# Side-chain swaps in a minibinder against a GCN5-related N-acetyltransferase

An isoleucine on a lysine-rich helix marks the binding site on the target, a GCN5-related N-acetyltransferase from Bacteroidota. The binder is a 67-residue helical miniprotein with an extended C-terminal tail.

Target sequence: MNFKLIETDRLLLKGLSTEDMTAIFERNLKPKIKILLGHRSDEDYEKEYHKYKNGYASYNRSFMLFLLVDKASDKIIGRCGLHNWNVDHRRAEIGYGMEDETYKKQGLMSEAVEAIIAYGFEQMNLNRIEALVAPQNAASLKLLEKNNFVWEGVLRNHYYISGTFEDSVMFSKLQEEYLKEKK

Starting binder sequence: PILSDAELEQVFEEMAIAYANGDYAKFDRLLDRALEKSPDEEKVDKAVESIAKKSGGYKALPLEFVQ

Folding the sequences together gives this model.
Amino acid sequence: MNFKLIETDRLLLKGLSTEDMTAIFERNLKPKIKILLGHRSDEDYEKEYHKYKNGYASYNRSFMLFLLVDKASDKIIGRCGLHNWNVDHRRAEIGYGMEDETYKKQGLMSEAVEAIIAYGFEQMNLNRIEALVAPQNAASLKLLEKNNFVWEGVLRNHYYISGTFEDSVMFSKLQEEYLKEKK
Amino acid sequence: PILSDAELEQVFEEMAIAYANGDYAKFDRLLDRALEKSPDEEKVDKAVESIAKKSGGYKALPLEFVQ
């Protein structure tokens, strides 16, 4: 099996497609799945198992998930990826999260996100990468600004989280913009 | 054939050593044996969780060992 690998200065990004994630859950038992995917609790395992059980792939909805591996320790410290990938319309949504609190505020997520943006535009041939951010998430807003994402608006009551509807701020970046920056 | 409790404990000790040393191929082979030859998946799960925590966290296995 050939999994996508992206190396950055401090990280190894281990890429798992929709098909890869399905195969992992189909072919392995819980103890092995937890260590392969870096689940830190049974709760983390159960959340991801439910995603698998409900079907990872649906019509025009794929993803590329990257496990963030700290090269110095070999630890899985977080995730980044491109999801809601609509192949026909050449767009996807970037998402990211640091799962190990001790690795926050060291620029590691910014390093990963920059690599994933490049992968999306260059390898997945995306035309549009979009991001949805909680309005109060200052760190994520700064990261999108650093990468020259363009503000598009507020999606009112976009998510239902812990009994509360929450807004999202929509940002996007286009392939043409990315390519001009590289010149 | 099912591993005895003593044999399974030995497998867990060898797994812990392999994991700490970064010998992930050996760890994976031992984990597969424990899962195949133990009637108690929960016991294996707790052992793996304990090993990961003691060895400095949840280290990434090479994905080439996924079948």

That isoleucine, target Ile35, initially meets binder Tyr19, Phe27, Val48 and Leu61. Nearby, binder Asp28 and Asp32 form salt bridges with target Lys32, and binder Asp45 pairs with target Lys34. The tail hydrogen-bonds to the backbone of target Asp74 and Ile76, then reaches a hydrophobic patch around target Phe3.

All structures and binding effects described here come from computer modelling, and none has been measured. Each trial makes one or more swaps in the working design, meaning the best binder so far, and is judged against it.

1. Binding-wise, the p.Glu41Asn variant is predicted to be impaired. Glu41, in the binder's third helix, rests against target Pro31, whereas asparagine only grazes that proline and target Leu29. The shorter side chain probably lacks the reach to cover the proline ring, although the lost charge may also matter. The swap is dropped.

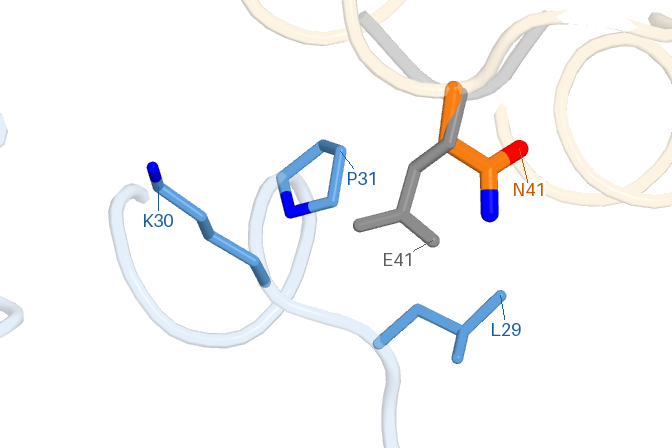
Binder swap p.Glu41Asn, with the old side chain in gray, the new one in orange, and target Leu29, Lys30 and Pro31 in blue. The close-ups each come from a single predicted structure, whose polar contacts are dashed; only those that persist from model to model count as bonds in the text.

2. With p.Tyr58Pro + p.Leu61Ile, the binder is predicted to bind more strongly than the working design. In the tail, Pro58 retains tyrosine's contact with target Arg40 and its backbone hydrogen bond to target Ile76, and also meets target Gly38. Binder Ile61 stays against target Leu36 but, in this model, gives up target Ile35 and a backbone hydrogen bond to target Lys14. Proline may stiffen the tail in a suitable shape, though neither swap is tested alone. Both are carried forward.

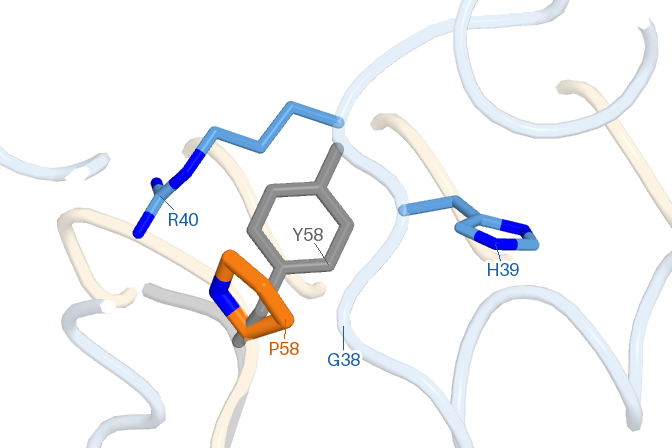
Binder swap p.Tyr58Pro beside target Gly38, His39 and Arg40.

3. p.Glu41His + p.Gly57Gln on the target: probable severe impairment. Beforehand, binder Glu41 leans on target Pro31, and Gly57, early in the tail, skims target Arg40 and Lys75. The variant cannot be placed reliably, so its contacts are unknown. Losing either glutamate's fit or glycine's backbone freedom could be responsible, and neither swap is kept.

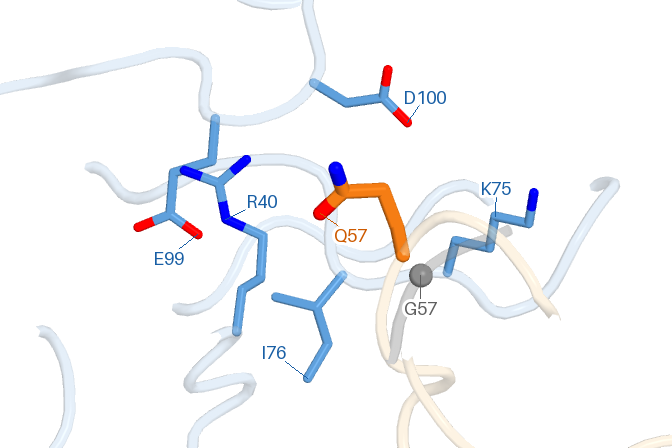
Binder swap p.Gly57Gln with target Arg40, Lys75, Ile76, Glu99 and Asp100.

4. In predicted binding, the p.Leu35Glu variant is greatly impaired. Leu35, in the binder's second helix, covers target Leu29 and Pro31, and no dependable binding arrangement emerges for its replacement. In this sequence background, a carboxylate may be too costly beside those nonpolar side chains. The working design stands.

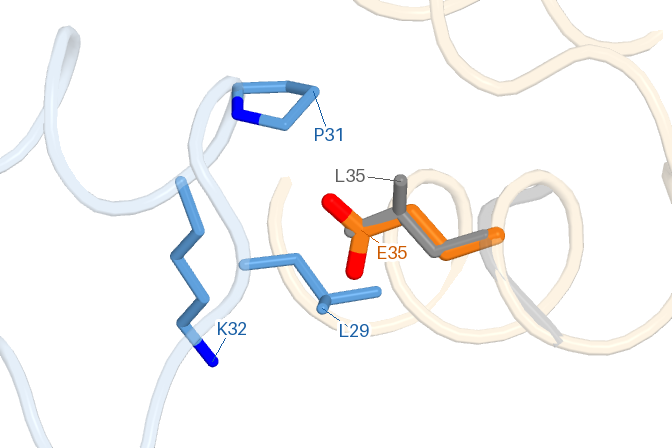
Binder swap p.Leu35Glu, overlaid on the earlier design's pose, near target Leu29, Pro31 and Lys32.

5. The p.Leu31Thr + p.Ser55Ala + p.Ala60Gln binder is expected to bind more weakly than the working design. In the second helix, Thr31 loses leucine's packing against target Lys32 and only brushes target Ile35. Binder position 55 remains marginal to target Lys75, while Gln60 keeps alanine's contacts and adds a hydrogen bond to target Lys14. Other losses include the backbone hydrogen bond from binder Phe65 to target Lys32. Poorer packing may outweigh the new bond, but the swaps cannot be separated, and all are discarded.

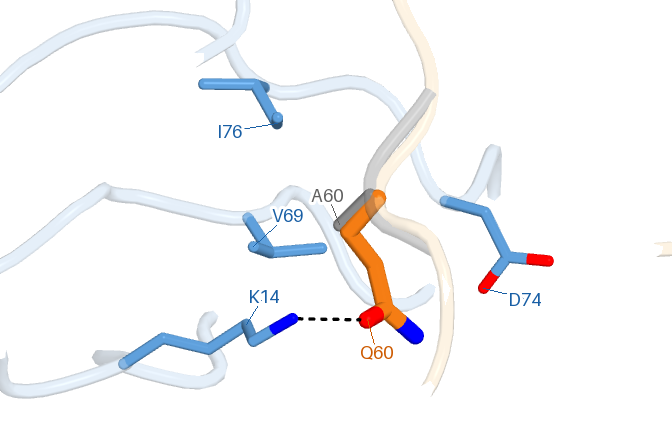
Binder swap p.Ala60Gln among target Lys14, Val69, Asp74 and Ile76.

6. p.Phe27Tyr + p.Glu49Tyr on the target: probable large impairment. Tyr27, in the binder's second helix, still lies against target Ile35. Tyr49, in the third, trades glutamate's salt bridge with target Lys34 for contact with target Arg40, and binder Ile61 leaves target Leu36. The missing charge pair and a hydroxyl added to a hydrophobic contact are both plausible costs. Neither swap is retained.

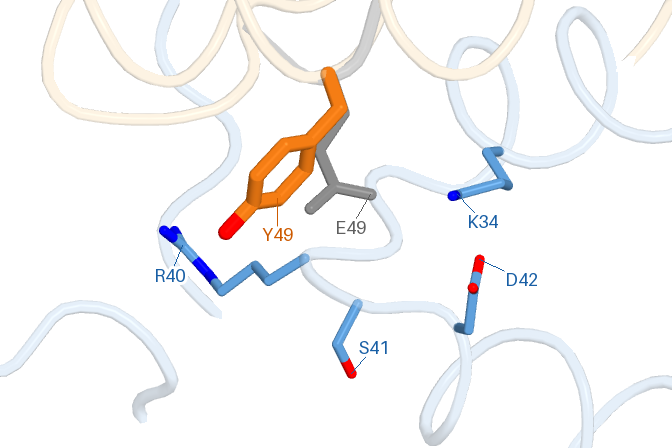
Binder swap p.Glu49Tyr with target Lys34, Arg40, Ser41 and Asp42.

7. Binding-wise, the p.Phe27Leu + p.Lys59Ile + p.Ala60Ile variant is modelled as severely impaired. In the working design, Phe27 touches target Ile35, Lys59 lies along target Asp74, and Ala60 nestles among target Lys14, Val69 and Ile76. The variant has no trustworthy position on the target. A branched side chain might crowd the space around binder position 60, but any of the swaps could contribute, and all are dropped.

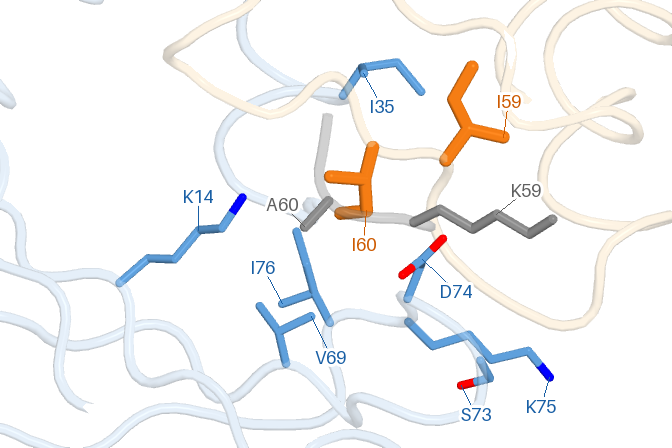
Binder swaps p.Lys59Ile + p.Ala60Ile, overlaid on the earlier design's pose, near target Lys14, Val69, Asp74 and Ile76.

8. With p.Asp45Ser, the binder is computed to bind more strongly than the working design. Asp45, in the third helix, forms a salt bridge with target Lys34 but also sits near the negative charge of target Asp42. Serine hydrogen-bonds to the same lysine and preserves contact with target Pro31, which binder Val48 now touches too. A small neutral group plausibly relieves local repulsion, even though binder Glu42 now approaches target Asp42. Ser45 joins the working design.

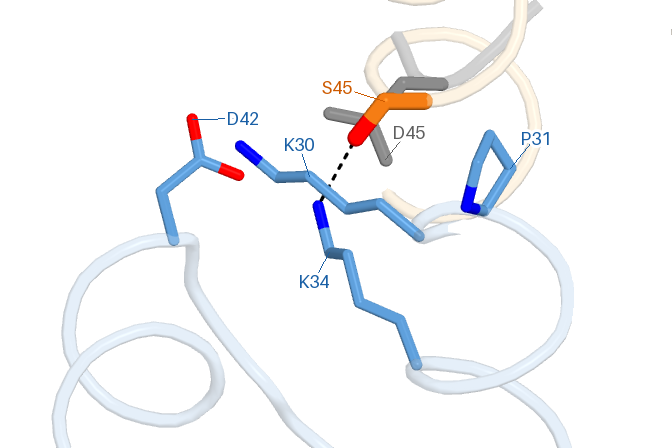
Binder swap p.Asp45Ser beside target Lys30, Pro31, Lys34 and Asp42.

9. p.Phe27Ile + p.Val48Asn on the target: probable major impairment. Binder Phe27 and Val48 converge on target Ile35 from different helices, and Val48 also meets target Pro31. The variant's placement is too uncertain to reveal new contacts. Removing an aromatic ring while introducing a polar amide may disrupt this hydrophobic cluster or the binder's own core. Both swaps are set aside.

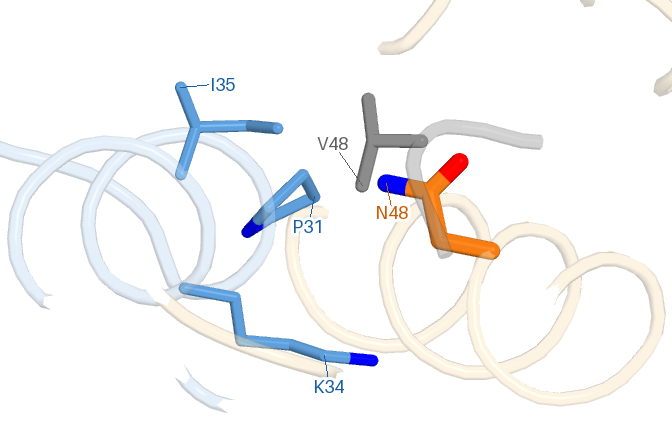
Binder swap p.Val48Asn, overlaid on the earlier design's pose, near target Pro31, Lys34 and Ile35.

10. In modelled binding, the p.Lys59Ile variant is heavily impaired. Isoleucine lies against target Asp74 just as lysine does, so the contacts do not explain the result. Lysine may offer a looser electrostatic attraction to that aspartate, or suit the tail's backbone better. The swap is rejected, and it could by itself account for the loss in trial 7.

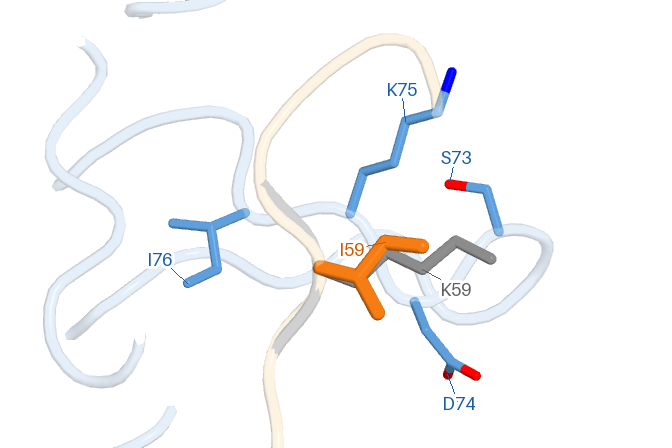
Binder swap p.Lys59Ile alongside target Ser73, Asp74, Lys75 and Ile76.

11. The p.Ala60Arg binder is predicted to bind far more weakly than the working design. Arginine maintains the backbone hydrogen bond to target Asp74 and contact with target Val69, but exchanges target Lys14 and Ile76 for Leu12. A long, charged side chain seems ill suited to a niche where a methyl group fits, consistent with the glutamine and isoleucine variants of trials 5 and 7. Alanine stays.

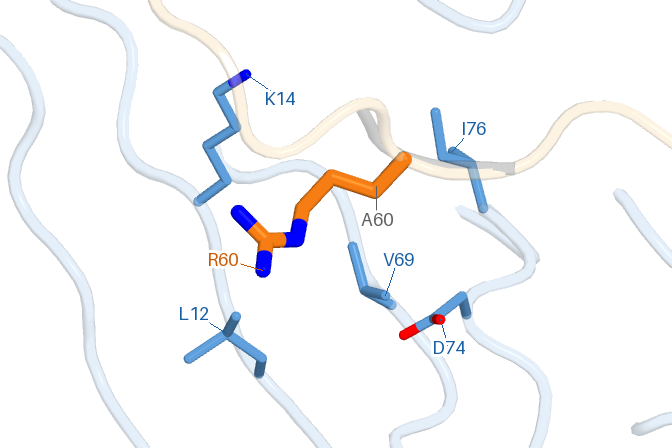
Binder swap p.Ala60Arg among target Leu12, Lys14, Val69, Asp74 and Ile76.

12. p.Glu49Gln + p.Ile61Leu + p.Leu63Met on the target: probable steep impairment. In the working design, Glu49 pairs with target Lys34, Ile61 now contacts both target Ile35 and Leu36, and Leu63 sits against target Phe3, Lys14 and Leu16. Although the swaps look conservative, they yield no reliable complex. Neutralizing the acid or reshaping the tail's hydrophobic face might explain this. None is adopted.

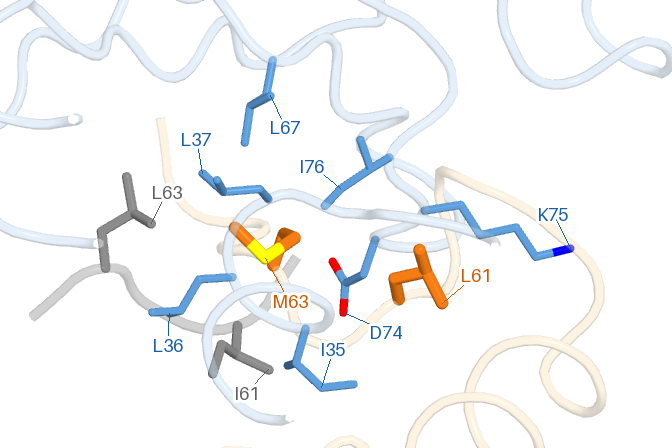
Binder swaps p.Ile61Leu + p.Leu63Met, overlaid on the earlier design's pose, near target Ile35, Leu36, Leu37, Leu67 and Ile76.

13. Binding-wise, the p.Asp32Leu + p.Leu63Ala variant is predicted to be greatly impaired. The swaps remove an acid that pairs with target Lys32 and truncate the leucine that reaches target Phe3, Lys14 and Leu16. How the variant would sit on the target is unresolved. Alanine presumably leaves the hydrophobic patch poorly covered, though its effect is not isolated. The working design is unchanged.

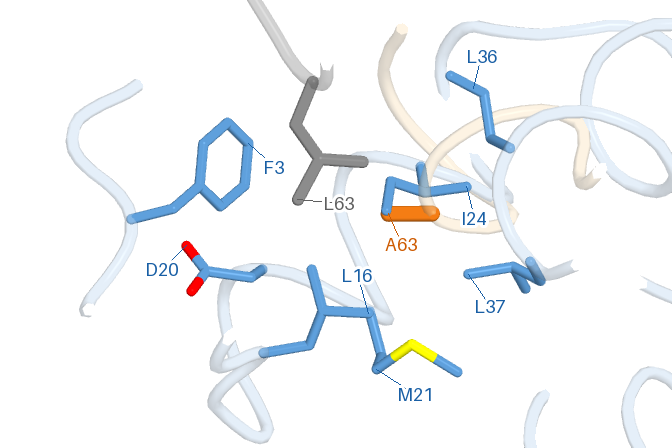
Binder swap p.Leu63Ala, overlaid on the earlier design's pose, near target Phe3, Leu16, Ile24 and Leu36.

14. With p.Ser45Trp + p.Val48Ile, the binder is expected to bind much more weakly than the working design. Ser45 and Val48 lie a turn apart on the third helix, together engaging target Pro31, Lys34 and Ile35. Both replacements are larger, and no credible placement is found. The added bulk may hold the binder away from the target helix. Neither swap is carried forward.

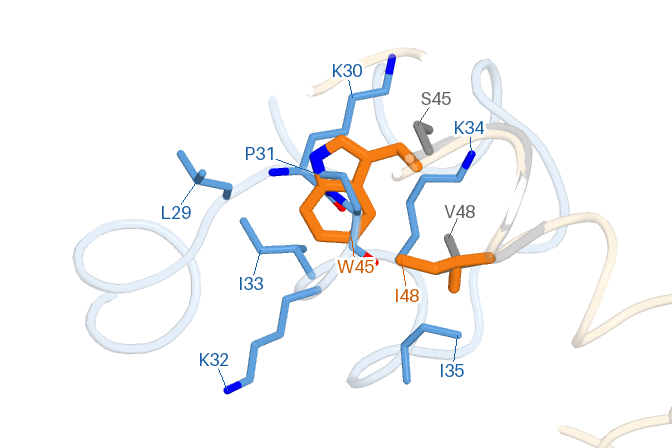
Binder swaps p.Ser45Trp + p.Val48Ile, overlaid on the earlier design's pose, near target Lys30, Pro31, Lys34 and Ile35.

15. p.Ala52Gln on the target: probable wash. Ala52, further along the binder's third helix, makes no consistent contact with the target. Glutamine extends to target Ile35, but binder Val48 loses touch with target Pro31. The gain and loss may cancel, and the working design keeps alanine.

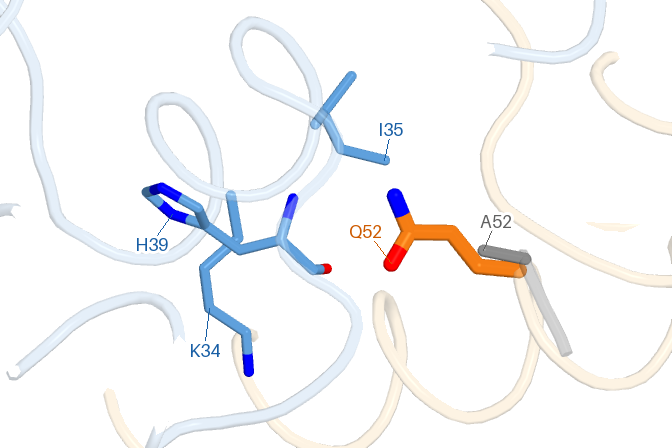
Binder swap p.Ala52Gln beside target Lys34, Ile35 and His39.

16. In predicted binding, the p.Asp32Gln variant is essentially unchanged. The salt bridge from this second-helix position to target Lys32 gives way to a glancing contact. Binder Asp28 pairs with the same lysine and may make the bridge dispensable. This hints that the loss in trial 13 involves more than the missing charge. The swap is not taken up.

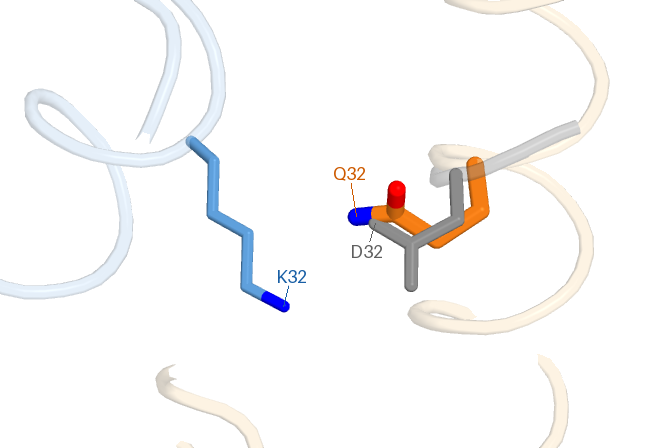
Binder swap p.Asp32Gln with target Lys32.

17. The p.Leu35Glu + p.Glu49Asp + p.Ala52Gln binder is predicted to bind more strongly than the working design. Binder Glu35 preserves leucine's contacts with target Leu29 and Pro31 and adds a hydrogen bond to the backbone of target Lys32. Binder Asp49 maintains the salt bridge with target Lys34, still near target Asp42, while Gln52 reaches target Ile35. Binder Ser45 leaves target Pro31 and gains a hydrogen bond to target Asp42. Alone, p.Leu35Glu is very damaging in trial 4 and p.Ala52Gln is neutral in trial 15, so the benefit appears to depend on context, which now includes Ser45. No single swap can be credited, and all three are kept.

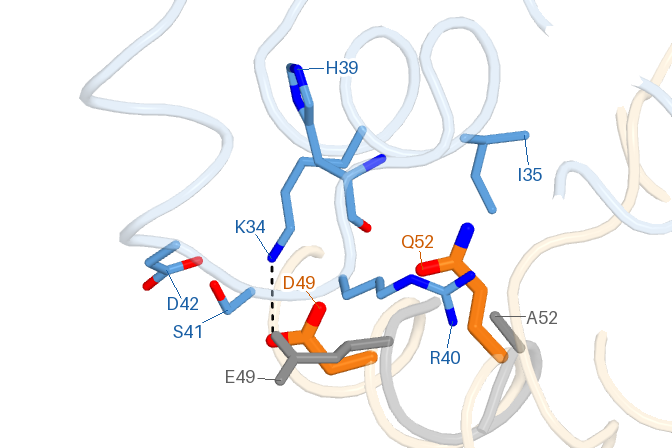
Binder swaps p.Glu49Asp + p.Ala52Gln with target Lys34, Ile35, His39, Arg40 and Asp42.

The best design is that of trial 17, which differs from the start by p.Leu35Glu + p.Asp45Ser + p.Glu49Asp + p.Ala52Gln + p.Tyr58Pro + p.Leu61Ile. It is predicted to bind far better than the starting binder, and its interface is modelled with confidence.

Final binder sequence: PILSDAELEQVFEEMAIAYANGDYAKFDRLLDRAEEKSPDEEKVSKAVDSIQKKSGGPKAIPLEFVQ

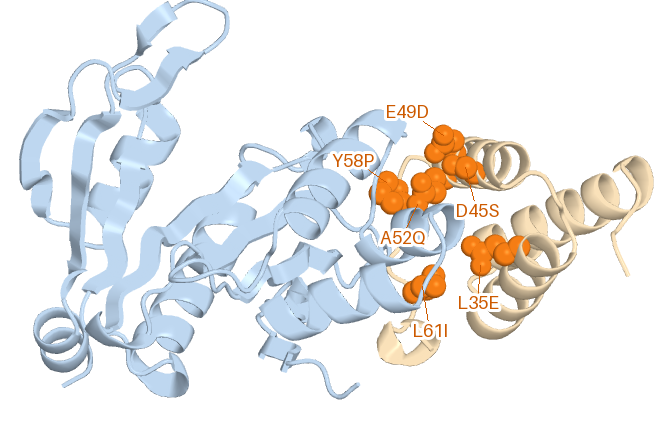
The whole final complex, with the target in pale blue, the binder in pale orange and the side chains that differ from the start as orange spheres.

Against this target, the predictions favor hydrophobic cover for target Ile35, supplied by binder Phe27, Val48 and Ile61, with polar partners around it. On the binder's helices, these include an acid at 28 for target Lys32, which Leu31 also supports, and an acid at 49 for target Lys34. A small neutral hydrogen-bonding residue suits binder position 45, near target Asp42, and glutamate suits position 41, against target Pro31. Binder positions 32 and 52 tolerate glutamine, whereas glutamate at 35 is favored only in the company of Ser45, Asp49 and Gln52.

In the tail, the predictions favor backbone pairing with target Asp74 and Ile76, using Pro58 together with Ile61, lysine at 59 and a small alanine at 60. Binder Leu63 and Val66 provide nonpolar cover around target Phe3. The clearest choices to avoid in the binder are isoleucine at 59, arginine at 60 and, less severely, asparagine at 41. Bulk at 45, polarity at 48, loss of the acid at 49 and replacement of Phe27 or Leu63 also look unfavorable, although that evidence comes only from combined swaps.